The target is DNA polymerase III subunit beta from Porphyromonas macacae.

Target sequence: MNNVLKITKVNPSKELIGKLEALLANMQIFYTNLRALHWHIEGKQFFELHKQYENLYDEMAEQIDEVAERLLQLGAKPENKFSEYLKISSIKEIGKISDAKEGIAIVEEGYGVLISLEREIIDAAEPVKDEVTTDLMVGFLGGQEKLIWMLNAYKG

Starting nanobody binder, numbered sequentially along the chain: QVQLVETGGGLVQTGGSLRLSCKASGRTDGIINMGWFRQAPGKERDFVAKIYSYVDKTTYADSVKGRFTISRDNASNMVYLLMNNLKPEDTAVYYCAALVNVRREGRRRENVEYWGQGTQVTVSS

This is the structural model for those sequences.
């Protein structure tokens, strides 16, 4: 017994690793932007958005850790310098945004970038049969796309 | 807290066709993928096919490629397995399964497998 049917090992491509690193960098910048939105929100929607922005960056912190740990599982070393994240990320730092409509637009744009990358990662994972990464990305997509729909409804 | 109910099993002759259905109910908003596994008497449960949520992606076991088709009806929360050109070797209990991303007490997300009760498919000579 125990020809250990080897658990199918993933030999990740440079493309898959690079896209996961891009996702990590964008998430880190977006996480900080969500915290800034949480700090600076003012006006009639304060109680709703102050809480909602907090829920979002708490969720983002978990997803960041999952991406970094997946990189480690794939034999890569996740980037940890914010100066490097800034070079990699297409999401840019924001100013002090207190306006609700502007903040919601920033959230929608940020998640749009993440969703696009996650779909690209799924495509990159297929040739190397990395089903674990695919499952992780689809899990992110489900929650993030639902959020976009809800934000669109909230804007009216 | 996802419930899966299979229907559509039965007896069919070699070369015939059968369509299995799986209805997902409960808290379905975290479903990553749904699919089918089968278990012949005395054998381990084997993967058959799966379909992903939110992306256009399906996966099949080699033994069923070209004969079986998995599909989804988002409006009804149904996943189907169309089985064509059935062979005696396809005889098994077929189980619907879902992989679901959930948040449990303690605030950690995790992927949990849910399983249906199974439906018997018998392919006679």
């Amino acid at each position: 017994m125990n020809n250990v049917l080897k658990i199918t090992k993933v030999n990740p491509s440079k493309e898959l690793i690079g896209k996961l690193e891009a996702l990590l960098a964008n998430m880190q910048i977006f996480y900080t932007n969500l915290r800034a939105l949480h700090w600076h929100i003012e006006g009639k929607q304060f109680f709703e958005l102050h809480k909602q922005y907090e829920n979002l960056y708490d969720e983002m912190a978990e997803q960041i850790d999952e991406v970094a740990e997946r990189l480690l599982q794939l034999g890569a070393k996740p980037e940890n310098k914010f100066s490097e994240y800034l070079k990699i990320s297409s999401i840019k730092e924001i100013g002090k945004i207190s306006d609700a409509k502007e903040g919601i637009a920033i959230v929608e744009e940020g998640y749009g970038v993440l969703i696009s990358l996650e779909r690209e990662i799924i495509d990159a994972a297929e040739p190397v049969k990395d089903e674990v990464t695919t499952d992780l990305m689809v899990g992110f997509l489900g929650g993030q796309e639902k959020l976009i729909w809800m934000l669109n409804a909230y804007k009216g | 807290q996802v419930q899966l109910v299979e229907t559509g099993g039965g007896l069919v002759q070699t070369g015939g066709s059968l369509r299995l259905s799986c209805k997902a109910s409960g808290r379905t908003d975290g479903i990553i993928n749904m699919g089918w596994f089968r278990q012949a008497p005395g054998k381990e449960r084997d993967f058959v096919a799966k379909i992903y949520s939110y992306v256009d992606k399906t996966t099949y076991a080699d033994s069923v490629k070209g004969r079986f088709t998995i599909s989804r009806d988002n409006a009804s929360n149904m996943v189907y397995l169309l089985m064509n050109n059935l062979k005696p070797e396809d005889t098994a209990v077929y189980y619907c399964a879902a992989l679901v991303n959930v948040r449990r007490e303690g605030r950690r997300r995790e992927n949990v497998e849910y399983w249906g009760q199974g439906t018997q498919v018998t392919v006679s000579s």

Every structure and binding effect described here is predicted by computation rather than measured.

## Mutant 1: positions 54 and 109

The binder's Tyr54 (CDR2) goes to Lys, and Arg109 (CDR3) to Lys. Tyr54 rests on the target's Gly142 and makes a backbone hydrogen bond with its Arg119, while Arg109 forms a salt bridge with its Glu59.

This mutant comes out ahead of the starting design in the prediction and becomes the incumbent, the best design so far. Lys54 keeps the hydrogen bond and lies against the target's Val138 and Leu141, and Lys109 keeps the bridge. The new packing may help, but neither edit can be credited alone.

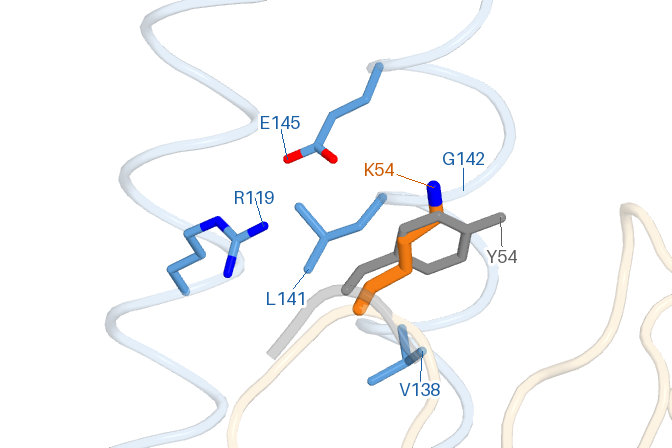
Tyr54 to Lys near the target's Arg119, Val138, Leu141 and Gly142, with the old side chain gray, the new one orange and target residues blue. Each close-up shows one of several predicted models, with close polar atoms joined by dashes; the text counts only contacts that most of the models share.

## Mutant 2: position 108

The edit is Arg108 to Lys, in CDR3. The arginine leans on the target's Glu62 and pairs with its Asp65.

The mutant scores level with the incumbent, which stays. Lys108 still touches Glu62 but loses the salt bridge, suggesting that this pairing adds little.

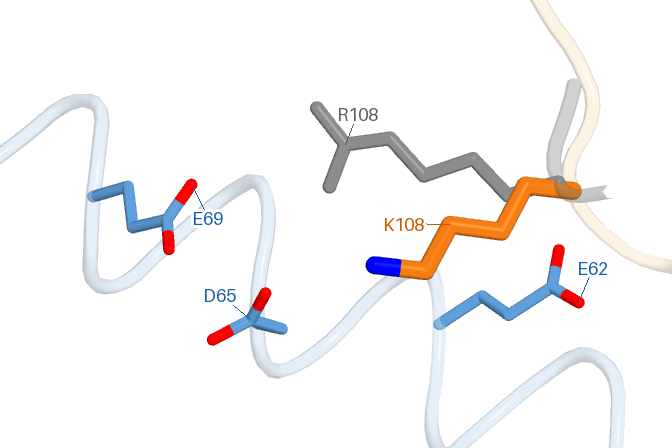
Arg108 to Lys, with the target's Glu62, Asp65 and Glu69.

## Mutant 3: positions 52 and 57

CDR2 takes Tyr52 to Arg and Lys57 to His. Tyr52 covers the target's Thr134 and Val138 and hydrogen-bonds to its Asp135. Lys57 also touches Thr134 and bridges to the target's Glu126.

The result falls far below the incumbent, with no reliable binding arrangement predicted. Losing an aromatic face could be responsible, as could swapping a positive charge for mostly neutral histidine.

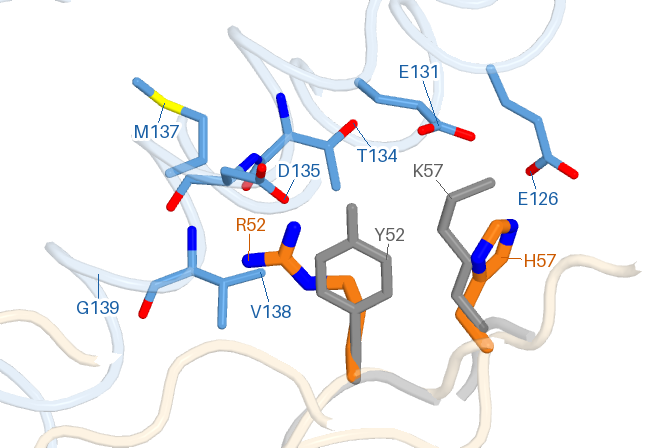
Tyr52 to Arg and Lys57 to His, overlaid on the earlier pose near the target's Glu126, Thr134, Asp135 and Val138.

## Mutant 4: position 52

Here the edit is Tyr52 to Trp, replacing the ring that meets the target's Thr134, Asp135 and Val138.

The prediction puts this mutant far ahead, making it the incumbent. Trp52 preserves the packing and the hydrogen bond to Asp135, and also reaches the target's Glu131. Its larger ring probably covers more of the helix while still offering a hydrogen-bond donor.

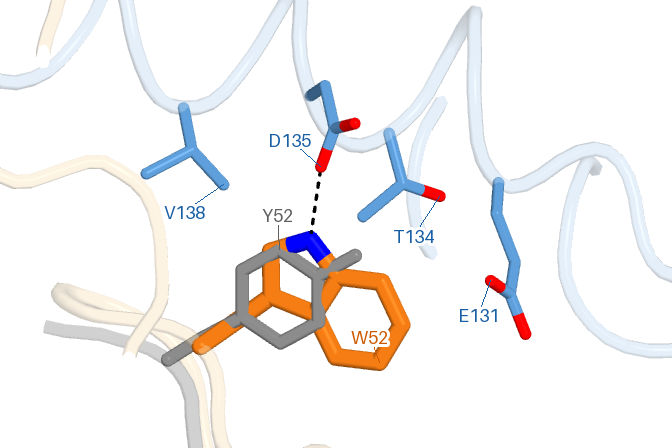
Tyr52 to Trp, with the target's Glu131, Thr134, Asp135 and Val138.

## Mutant 5: positions 99 and 103

In CDR3, Leu99 goes to Phe and Arg103 to Glu. Leu99 sits against the target's Asp135, and Arg103 bridges to its Glu59 and Glu62.

This pair scores far below the incumbent. Phe99 still meets Asp135, but Glu103 finds no stable partner. The binder's Arg108 also loses its contacts, while its Arg107 picks up the target's Asn55. Repulsion between Glu103 and the acidic patch is a likely cause, though Phe99 may contribute.

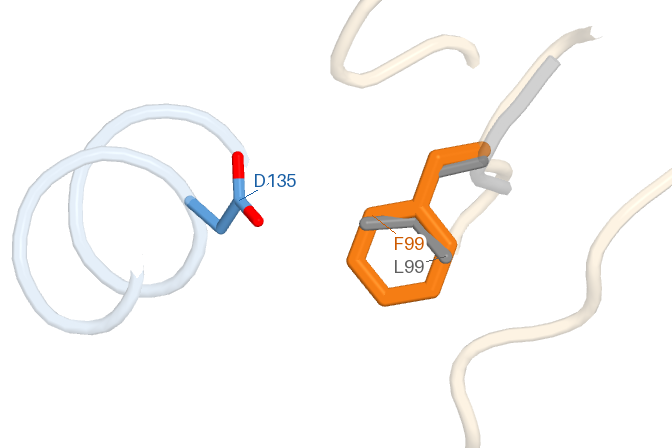
Leu99 to Phe beside the target's Asp135.

## Mutant 6: position 109

The edit Lys109 to Asn replaces a side chain that lies along the target's Glu59 and pairs with its charge.

The mutant comes out behind in the prediction. Asn109 shifts to the target's Glu62, touching it and making a backbone hydrogen bond, while the binder's Arg103 loses its bridge there. A short, neutral amide appears a poor substitute for a long, positive side chain.

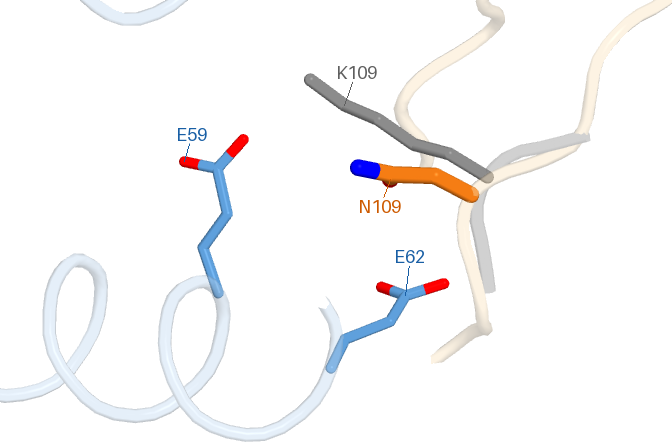
Lys109 to Asn, with the target's Glu59 and Glu62.

## Mutant 7: positions 50 and 54

This mutant combines Lys50 to Tyr and Lys54 to His in CDR2. Lys50 pairs with the target's Glu131. In the incumbent, Lys54 contacts the target's Arg119, Val138 and Leu141 and also bridges to its Glu145.

It scores far below the incumbent, and its placement on the target is uncertain. Both edits remove a positive charge facing a glutamate, so either could account for the drop.

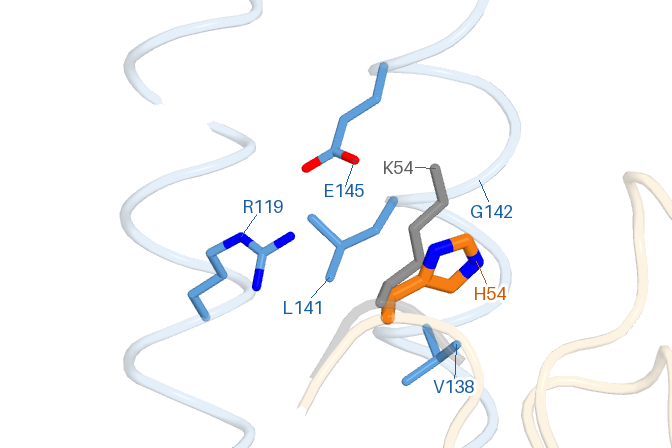
Lys54 to His, overlaid on the earlier pose near the target's Arg119, Val138, Leu141 and Glu145.

## Mutant 8: position 32

In CDR1, the edit is Ile32 to Gln. The isoleucine nestles against the target's Asp135, Val138 and Gly139.

The mutant lands far behind in the prediction. Gln32 still touches Val138 and Gly139 and hydrogen-bonds to the backbone of Asp135, while the binder's Arg108 stops packing on the target's Glu62. The new bond probably cannot repay the cost of burying a polar amide on this nonpolar patch.

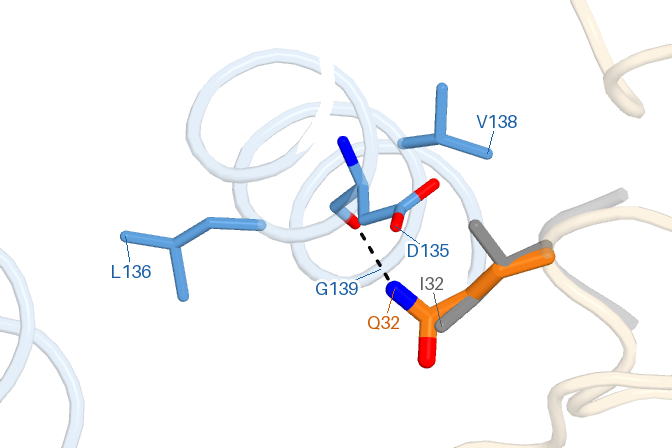
Ile32 to Gln, with the target's Asp135, Leu136, Val138 and Gly139.

## Mutant 9: position 50

The edit Lys50 to His changes the binder's salt-bridge partner for the target's Glu131.

Far below the incumbent is where this mutant scores, and the prediction cannot place it with confidence. Histidine is shorter and mostly uncharged, so the bridge is probably lost. Replacing Lys50 is costly even alone, which may also explain mutant 7.

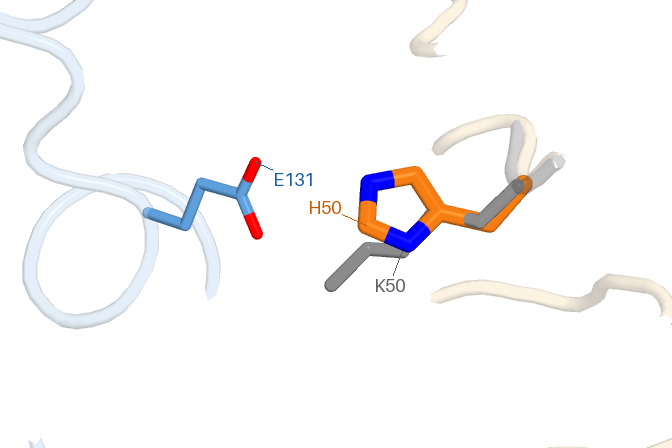
Lys50 to His, overlaid on the earlier pose beside the target's Glu131.

## Mutant 10: position 101

Asn101 to Arg alters a CDR3 residue that has no consistent contact with the target.

This mutant comes out ahead in the prediction and takes over as incumbent. Arg101 forms a salt bridge with the target's Glu66 and lies on its Gly139 and Phe140. Arginine's length and charge seem to reach partners that asparagine cannot.

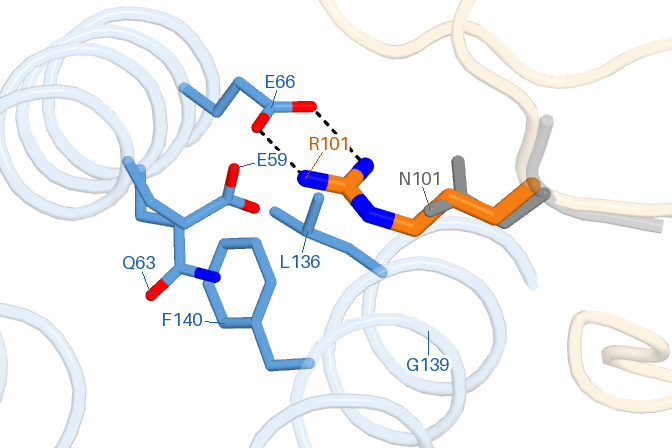
Asn101 to Arg, with the target's Glu66, Gly139 and Phe140.

## Mutant 11: positions 101 and 109

Arg101 to Asn and Lys109 to Arg restore starting residues. Arg101 engages the target's Glu66, Gly139 and Phe140, and Lys109 its Glu59.

The mutant scores below the incumbent. Asn101 again lacks a partner, while Arg109 keeps the Glu59 bridge without lysine's packing. Losing Arg101 is the likelier cause, given mutant 10, though position 109 may play a part.

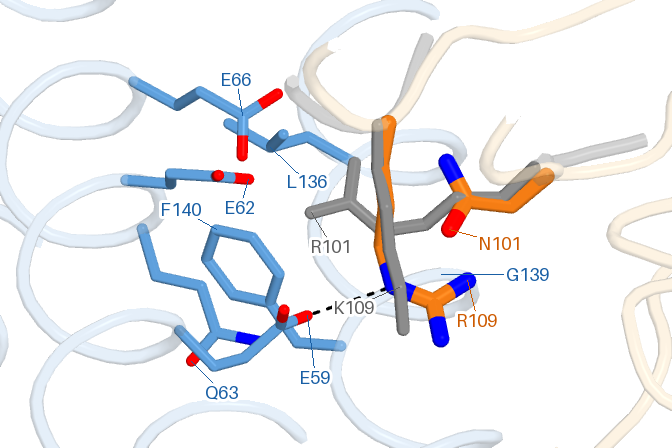
Arg101 to Asn and Lys109 to Arg, with the target's Glu59, Glu66, Gly139 and Phe140.

## Mutant 12: positions 33 and 99

Asn33 to Leu, in CDR1, accompanies Leu99 to Phe. Both old residues meet the target's Asp135, Asn33 by a hydrogen bond and Leu99 by packing.

The prediction leaves this mutant far behind. Leu33 cannot make that bond and only grazes Asp135, while Phe99 stays against it. Depriving the aspartate of a polar partner may hurt, but Phe99, shared with mutant 5, is also suspect.

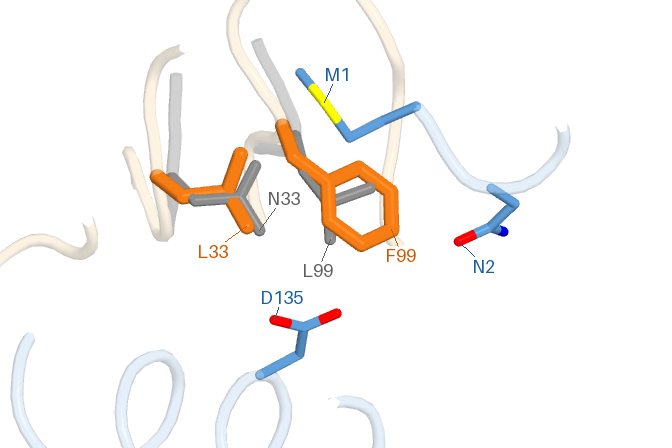
Asn33 to Leu and Leu99 to Phe, with the target's Met1, Asn2 and Asp135.

## Mutant 13: position 113

The edit is Glu113 to Ile, at a CDR3 position with no lasting target contact.

The mutant roughly ties with the incumbent and is not kept. Ile113 also stays clear of the target, which may explain the indifference. The binder's Arg108 gains a bridge to the target's Glu69, without evident benefit.

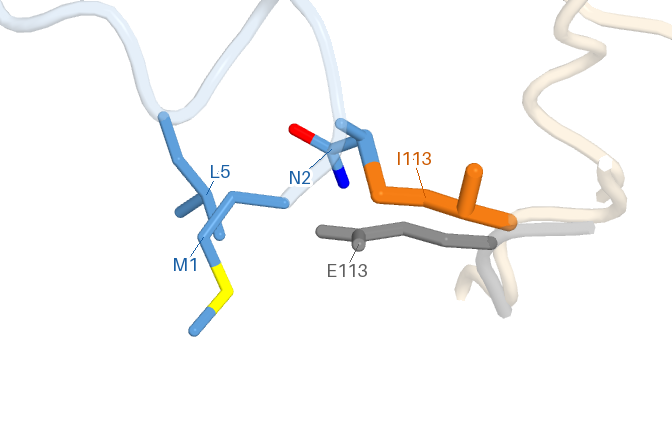
Glu113 to Ile, with the target's Met1, Asn2 and Leu5.

## Mutant 14: positions 32 and 52

Ile32 goes to Thr and Trp52 to Asn. Between them, the old residues cover the target's helix from Glu131 to Gly139.

This mutant scores far below the incumbent, and no dependable complex emerges. Smaller, more polar side chains probably strip away the central packing, although their separate effects are unknown.

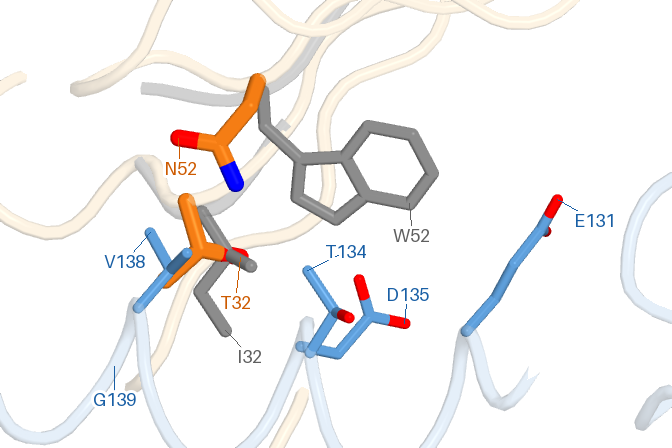
Ile32 to Thr and Trp52 to Asn, overlaid on the earlier pose near the target's Glu131, Thr134, Asp135, Val138 and Gly139.

## Mutant 15: position 53

Ser53 to Arg changes a CDR2 residue that only brushes the target's Val138.

The score is essentially unchanged, and the incumbent stays. Arg53 also just skims Val138, suggesting that added charge achieves little without an acidic partner.

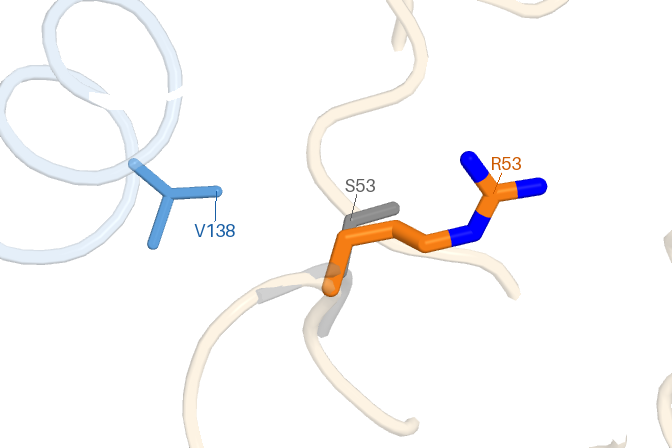
Ser53 to Arg beside the target's Val138.

## What the predictions favor

The best design is mutant 10, carrying Tyr52 to Trp, Tyr54 to Lys, Asn101 to Arg and Arg109 to Lys. It scores far above the starting design, with a confidently predicted interface.

Final sequence: QVQLVETGGGLVQTGGSLRLSCKASGRTDGIINMGWFRQAPGKERDFVAKIWSKVDKTTYADSVKGRFTISRDNASNMVYLLMNNLKPEDTAVYYCAALVRVRREGRRKENVEYWGQGTQVTVSS

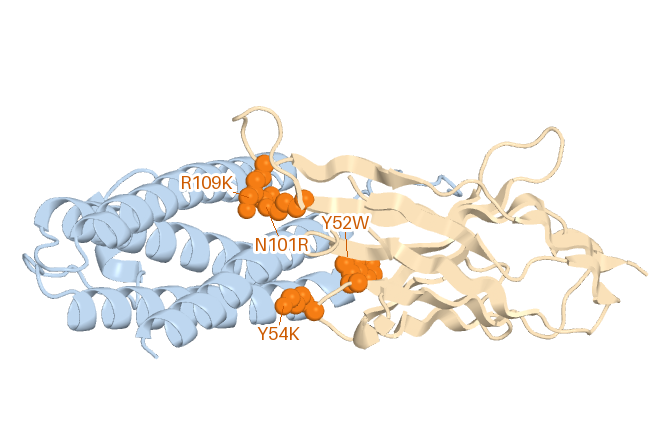
The final complex, with the target pale blue, the binder pale orange and side chains that differ from the start as orange spheres.

The predictions favor close packing on the target's helix from Glu131 to Gly139. Binder position 52 does best with a large aromatic that can donate a hydrogen bond, and position 32 with nonpolar isoleucine. Asn33 and Leu99 are best retained beside the target's Asp135, though neither was changed alone.

Around this core, the predictions favor long, positive side chains facing the target's acids. The binder's Lys50 meets Glu131, Arg101 meets Glu66, and Lys109 meets Glu59. With less direct evidence, its Lys54 suits Glu145, Lys57 suits Asp123 and Glu126, and Arg103 suits Glu59 and Glu62. Binder positions 53, 108 and 113 tolerate the edits tried without gaining from them.

Avoid making the core smaller or more polar, and avoid neutralizing or reversing these positive charges, above all at Lys50.